# A nanobody against a pyridoxamine 5'-phosphate oxidase domain protein

The starting design is a 118-residue nanobody (VHH) that lies against a mostly loop-built surface of its target, using its framework as well as its three CDRs. The target is a pyridoxamine 5'-phosphate oxidase N-terminal domain-containing protein from the Telluria group. All structures and binding outcomes here come from prediction, not experiment.

Target sequence: MENISLDKALWVADILHRGKELVLASIRPDGTPHASTMSYANDGLRTYCAISLDSQKAHDIRQHANVAYAINTPYSSWAEIRGVSVDAKASMLHKSDELRQVSDLLLKKYPEFSHVISDTRALPWPGMLFIVLEPLFVSLLDYSKSFGHTEYFSVDPSRLAEVAL

Starting nanobody: EVQLQASGGGLVQPGGSLRLSCAASGITLSNYILSWYRQAPGKQREVVATITRSGGTYYQDSVEGRFTISRDMAKNTVYLQMNSLKPEDTAVYFCNAFKSSPFGPSYWGQGTQVTVSS

Predicted starting complex, target first:
């Protein structure tokens, strides 16, 4: 599996930036799959989410940190279809600067959260965990090349650093 | 009217122990995610410990193994047992009760000062 090139990494980061929701696949403690839709923000190829402490996905991640997610962008013709699937490792964030960064990224992308989150100055927000999804492998769907065209990449740590904002 | 009354703070030497209490009125704590946050001067209010409605617990890395969150549903009270206290634990401690996912209301106690110094 080829390591992702800088131009493809920047393209994937742009797809992540423009997307609004991802569908997360996680593994329940009993080994069965769970799918859920989540709001997210990204910094390059890393994605960050706020999840409820007592949600099924929080339980899943504590037992099995390996997850996957998918994002598609809106399109008006098939040639415009773009999509990203990412195999990732999920981690809960605990450091003050990381918690601040995630809160700021999420509130910038979703200003609506300032009206529904009870106290955004508390880190993490009440009842929430902040998580990062670190990419391991990326599947890029690009119909501009051909119907159903898909490219597969590994993500080297050096490339991950180069696309971080 | 919902009220969370936090108490049990004080001055303690390093290595000492304190037990914080937060008694609730106007709500039934069994329906809430319960947390203790702390805030040192010039810093952000950050979670220390959480107990979920099902009884699962989460701790900040720096306090895990030293602090224990618990609750007593008959007394409608949440506790934080703090052992092996360090100067870094000095802060105002706040209890929080958060109702339901994804964005339900939360309530804060007034805070209780914990000071760890030799």
């Amino acid at each position: 599996m080829e390591n992702i090139s800088l131009d493809k990494a920047l393209w994937v980061a742009d797809i992540l930036h423009r997307g609004k929701e991802l569908v997360l696949a996680s593994i329940r403690p009993d080994g069965t799959p769970h799918a859920s839709t989540m709001s997210y923000a990204n910094d390059g190829l890393r994605t960050y989410c706020a999840i409820s402490l007592d949600s099924q996905k929080a339980h899943d991640i504590r037992q099995h940190a390996n997850v996957a997610y998918a994002i598609n962008t809106p399109y008006s013709s098939w040639a415009e279809i773009r999509g990203v699937s990412v195999d990732a490792k999920a981690s809960m964030l605990h450091k003050s600067d990381e918690l601040r960064q995630v809160s700021d990224l999420l509130l910038k992308k979703y200003p609506e959260f300032s009206h529904v989150i009870s106290d955004t100055r508390a880190l993490p927000w009440p009842g929430m965990l902040f998580i990062v999804l670190e990419p391991l492998f990326v599947s890029l769907l690009d119909y501009s090349k051909s119907f159903g065209h898909t490219e597969y990449f590994s993500v080297d740590p050096s490339r991950l650093a180069e696309v971080a904002l | 009217e919902v009220q969370l009354q936090a108490s049990g703070g004080g001055l303690v030497q390093p290595g000492g122990s304190l037990r914080l209490s937060c008694a609730a009125s106007g709500i039934t704590l069994s329906n809430y995610i319960l947390s203790w946050y702390r805030q040192a001067p010039g810093k952000q209010r950050e979670v220390v410990a959480t107990i979920t409605r099902s009884g699962g617990t989460y701790y900040q890395d720096s306090v895990e193994g030293r602090f224990t969150i618990s609750r007593d549903m008959a007394k409608n009270t949440v506790y934080l047992q703090m052992n092996s206290l360090k100067p870094e634990d000095t802060a105002v401690y706040f209890c929080n009760a958060f109702k339901s996912s994804p964005f339900g209301p939360s309530y804060w106690g007034q805070g209780t000062q914990v000071t760890v110094s030799s």

Numbering runs sequentially along each chain and follows no antibody scheme. Binder I33, T50 and Y58 gather around target L53, and binder R53 forms a salt bridge with target D54. In CDR3, F98 rests on target P126 and G127, F103 covers target V116 and I117, and S106 hydrogen-bonds to target S118. Framework residues R45 and V47 pair backbone to backbone with target L123.

Each candidate is made from, and compared with, the parent: the best design so far.

## T50V+R53S+N96K

With T50V+R53S+N96K, predicted binding gets far worse. The candidate has no reliable placement on the target. It loses the arginine that pairs with target D54, drops a hydroxyl beside target L53 and adds a charge near target P126. Any of these could be responsible.

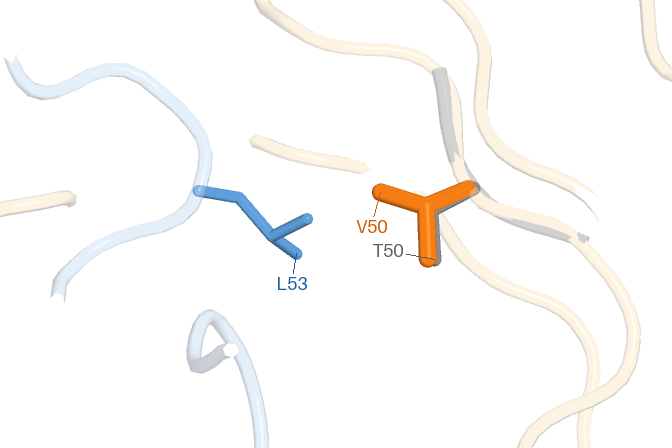
T50V beside target L53, overlaid on the parent's pose, with the old side chain gray, the new one orange and the target blue. Throughout, dashed lines are the polar contacts of just the one model drawn; only those that persist from model to model count as bonds in the text.

## Y58H+F98Y+F103L

The Y58H+F98Y+F103L variant shows much poorer predicted binding. Three aromatic contacts change together, including that of binder Y58 with target L53, R62 and L129. No convincing complex forms, and the individual effects cannot be separated.

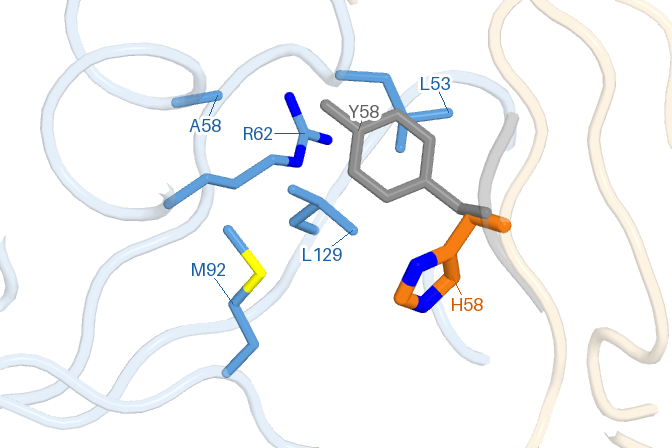
Y58H among target L53, R62, M92 and L129.

## N96R

Modelled binding with N96R worsens sharply. Binder N96 only grazes target P126, yet this one change leaves the nanobody without a dependable pose. A long, charged side chain probably does not fit here, which may also apply to the earlier lysine.

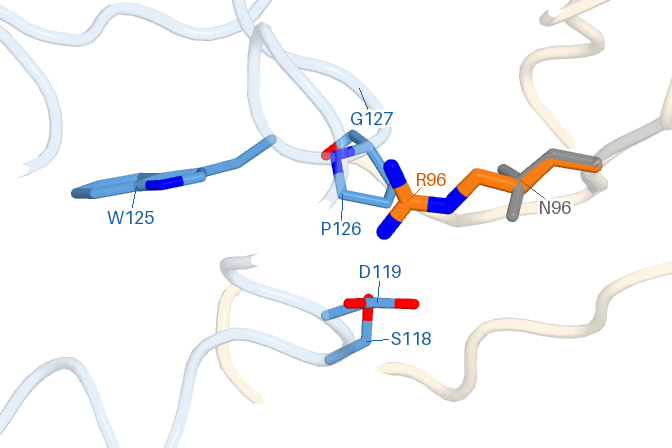
N96R near target W125, P126 and G127, overlaid on the parent's pose.

## I33K+R53H+Y58E

When it comes to I33K+R53H+Y58E, predicted binding gets much worse. Charges replace two binder side chains that touch target L53, and the arginine facing target D54 is gone. Surrounding a leucine with charge is plausibly costly, but the pose is too uncertain to confirm this.

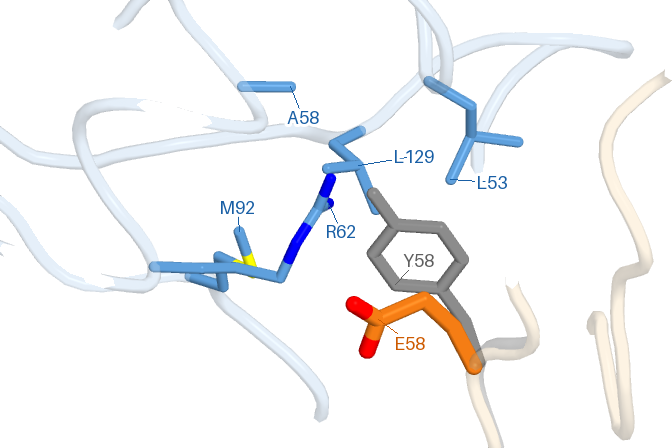
Y58E near target L53, R62 and L129, overlaid on the parent's pose.

## F98Y+F103W+S106M

The F98Y+F103W+S106M variant shows far poorer computed binding. All three CDR3 side chains grow, and methionine lacks the hydroxyl that bonds to target S118. Crowding may explain why no credible pose emerges. The starting design remains the parent.

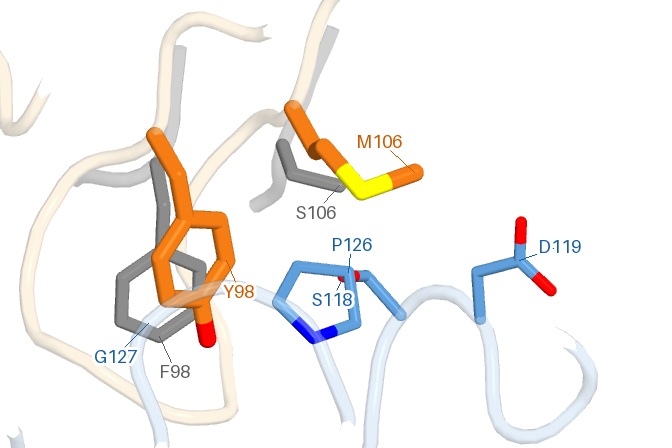
F98Y and S106M with target S118, D119, P126 and G127.

## F98H

Predicted binding with F98H improves, and this candidate becomes the parent. Histidine lies against target P126 and G127 just as phenylalanine does, so the contacts do not explain the gain. A smaller, more polar ring may better suit the backbone of this loop.

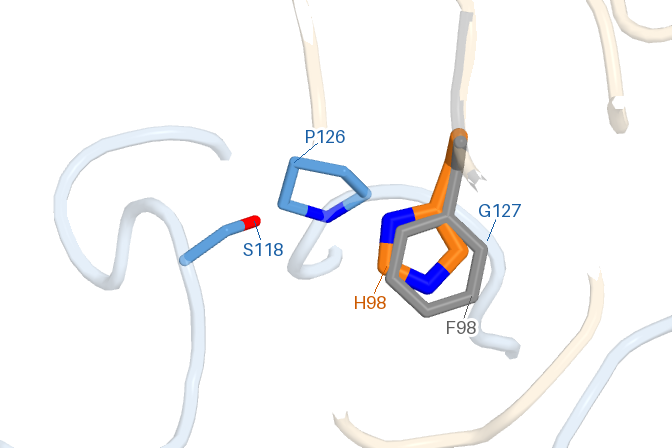
F98H with target S118, P126 and G127.

## R53K

With R53K, predicted binding stays about where it was, and the change is not kept. Lysine still touches target D54 but does not form the arginine's salt bridge, which suggests that the bridge itself is dispensable in this parent.

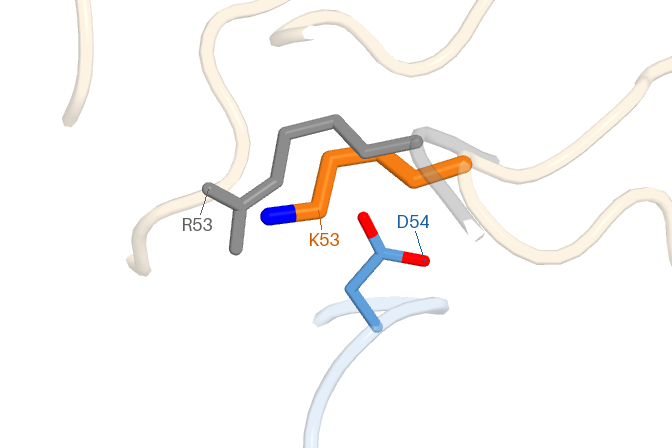
R53K beside target D54.

## R53L+F103Y+S106R

The R53L+F103Y+S106R variant shows much poorer modelled binding. Leucine removes the positive charge beside target D54, and a bulky arginine replaces binder S106, which in this parent only brushes target S118 and P126. Either could contribute, but there is no trustworthy pose to inspect.

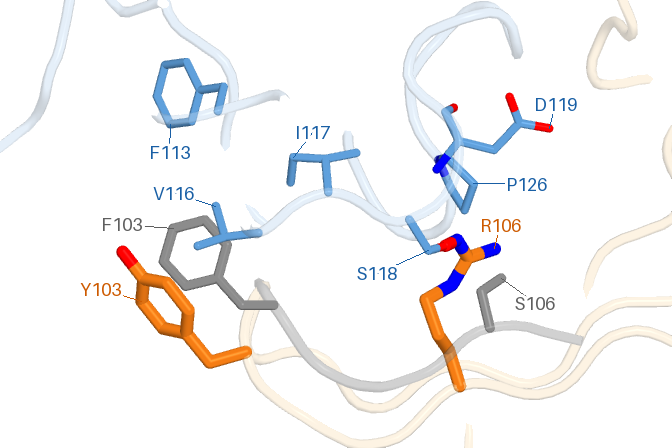
F103Y and S106R with target V116, I117, S118 and P126.

## T52N+G56F+S106D

Computed binding with T52N+G56F+S106D improves, and all three changes carry forward. Where binder T52 hardly reaches the target, N52 hydrogen-bonds to target D54 and the backbone of L53. Binder G56 has no steady contact, whereas F56 lays a ring against target L53, R62 and M92. Binder D106 restores the hydrogen bond to target S118.

Elsewhere, binder I33 and Y58 lose contact with target L53, while framework Q44 gains a bond to the backbone of target R121. Added hydrogen bonds and buried surface probably both help, though no change is tested alone.

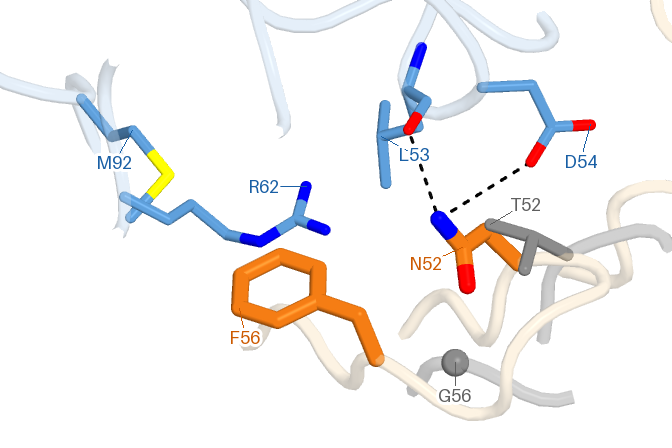
T52N and G56F with target L53, D54, R62 and M92.

## T50P+S100R+F103Y

For T50P+S100R+F103Y, expected binding stays roughly level, and the parent stands. Binder P50 keeps the contact with target L53, and Y103 keeps those with target V116 and I117. Binder R100 trades the serine's hydrogen bond to target D54 for one from its backbone to target S52. Gains and losses elsewhere appear to balance.

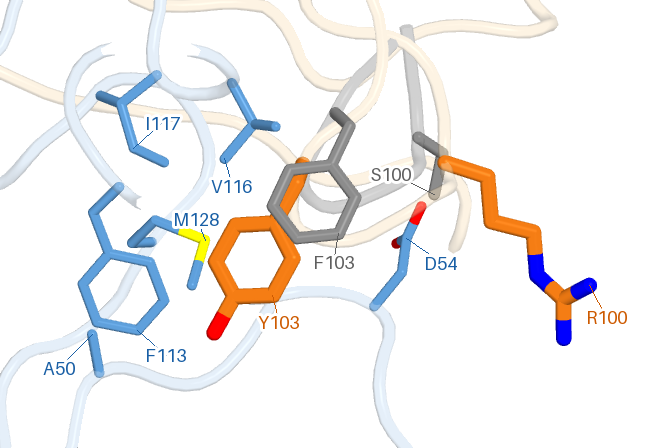
S100R and F103Y with target D54, F113, V116 and I117.

## I33K+N52H+Y58H

The I33K+N52H+Y58H variant shows far poorer predicted binding. It finds no well-defined pose. The changes replace binder N52, with its two hydrogen bonds, and Y58, which now bonds to the backbone of target L93. They also put lysine where isoleucine meets target D54 and G127. Both candidates containing I33K fare badly, but both also alter binder Y58.

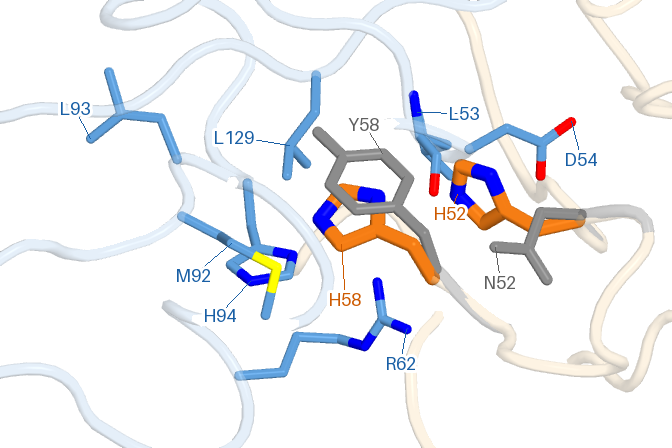
Y58H and N52H near target L53, D54, L93 and H94, overlaid on the parent's pose.

## Y58W+S100T+F103V

Modelled binding with Y58W+S100T+F103V worsens. Tryptophan keeps the bond to target L93 and adds a bond to target H94 and contact with P124. However, binder T100 loses the serine's bond to target D54, and V103 no longer reaches target V116 and I117. The CDR3 losses may outweigh whatever the larger ring offers.

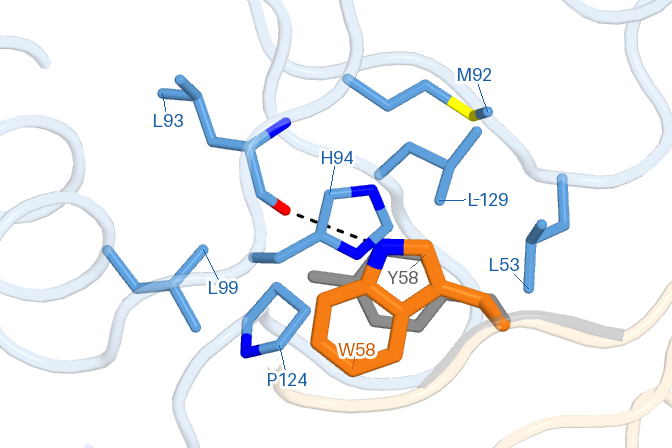
Y58W among target L93, H94, P124 and L129.

## T50S+Y59F+S100G

With T50S+Y59F+S100G, predicted binding gets better, giving a new parent. The contacts offer little explanation. Binder S50 touches target L53 less than threonine does, G100 gives up the bond to target D54, and F59 keeps the same backbone bond to target H94. Binder I33 does regain target L53, so smaller side chains may let the loops settle differently.

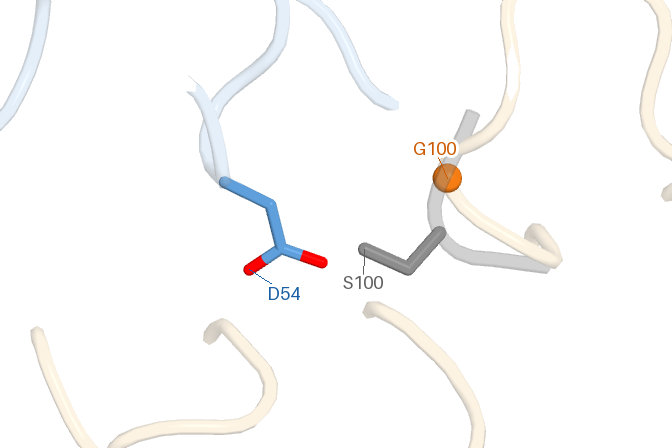
S100G beside target D54.

## R53K+F59M+F103Y

The R53K+F59M+F103Y variant shows essentially unchanged predicted binding and is not kept. Here binder K53 retains the salt bridge to target D54, and M59 retains its backbone bond to target H94. Binder Y103 extends the contact from target V116 to F113 and I117, without evident net benefit.

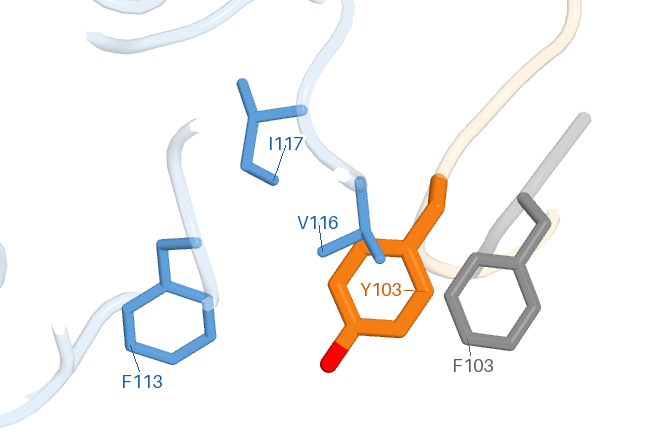
F103Y with target F113, V116 and I117.

## N52T+Y58F+F59Y

Computed binding with N52T+Y58F+F59Y worsens greatly. Binder T52 touches target L53 and D54 without the asparagine's hydrogen bonds. Binder F58, lacking a hydroxyl, loses the bond to target L93 and lies against target L53, R62, M92 and L129. The backbone bonds from binder positions 59 and 53 also disappear. Positions 52 and 58 probably support a shared hydrogen-bond network, since Y59 is tolerated in earlier parents.

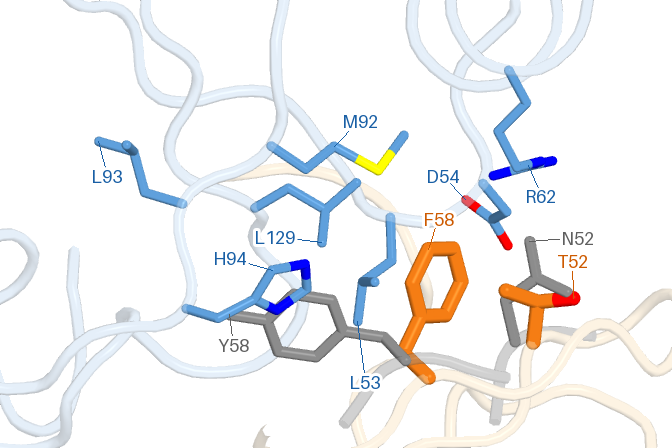
Y58F and N52T with target L53, D54, L93 and H94.

## The best design: T50S+T52N+G56F+Y59F+F98H+S100G+S106D

The best design combines F98H, T52N+G56F+S106D and T50S+Y59F+S100G. It is predicted to bind far better than the start, with a confidently modelled interface.

Final sequence: EVQLQASGGGLVQPGGSLRLSCAASGITLSNYILSWYRQAPGKQREVVASINRSGFTYFQDSVEGRFTISRDMAKNTVYLQMNSLKPEDTAVYFCNAHKGSPFGPDYWGQGTQVTVSS

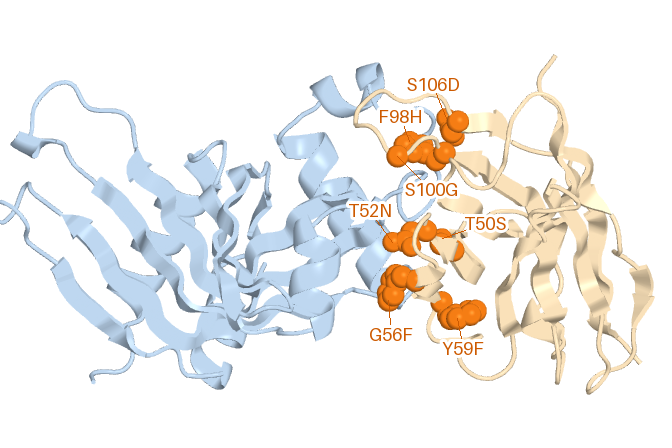
The final complex, with the target pale blue, the binder pale orange and side chains that differ from the start as orange spheres.

## What this target wants from a binder

The predictions favor a CDR2 that combines hydrogen bonds with aromatic packing. That means asparagine at 52 for target L53 and D54, arginine or lysine at 53 beside target D54, phenylalanine at 56 over target R62 and M92, and tyrosine at 58 reaching the backbone of target L93. Binder I33 adds nonpolar contact nearby. Framework Y37 and Q44 to V47 hold the target around S96 and A122 to P124, though no candidate varies them.

In CDR3, they favor histidine at 98 against target P126 and G127, the only gain traced to a single change. They also lean toward phenylalanine or tyrosine at 103 by target V116, and a short hydrogen-bonding residue such as aspartate at 106 for target S118. Binder positions 50 and 100 can be small.

The clearest single change to avoid is N96R. On the weaker evidence of combined changes, the predictions also disfavor lysine at binder 33 or 96, replacing N52 or Y58, losing the positive charge at 53, tyrosine at 98, aliphatic residues at 103 and long side chains at 106.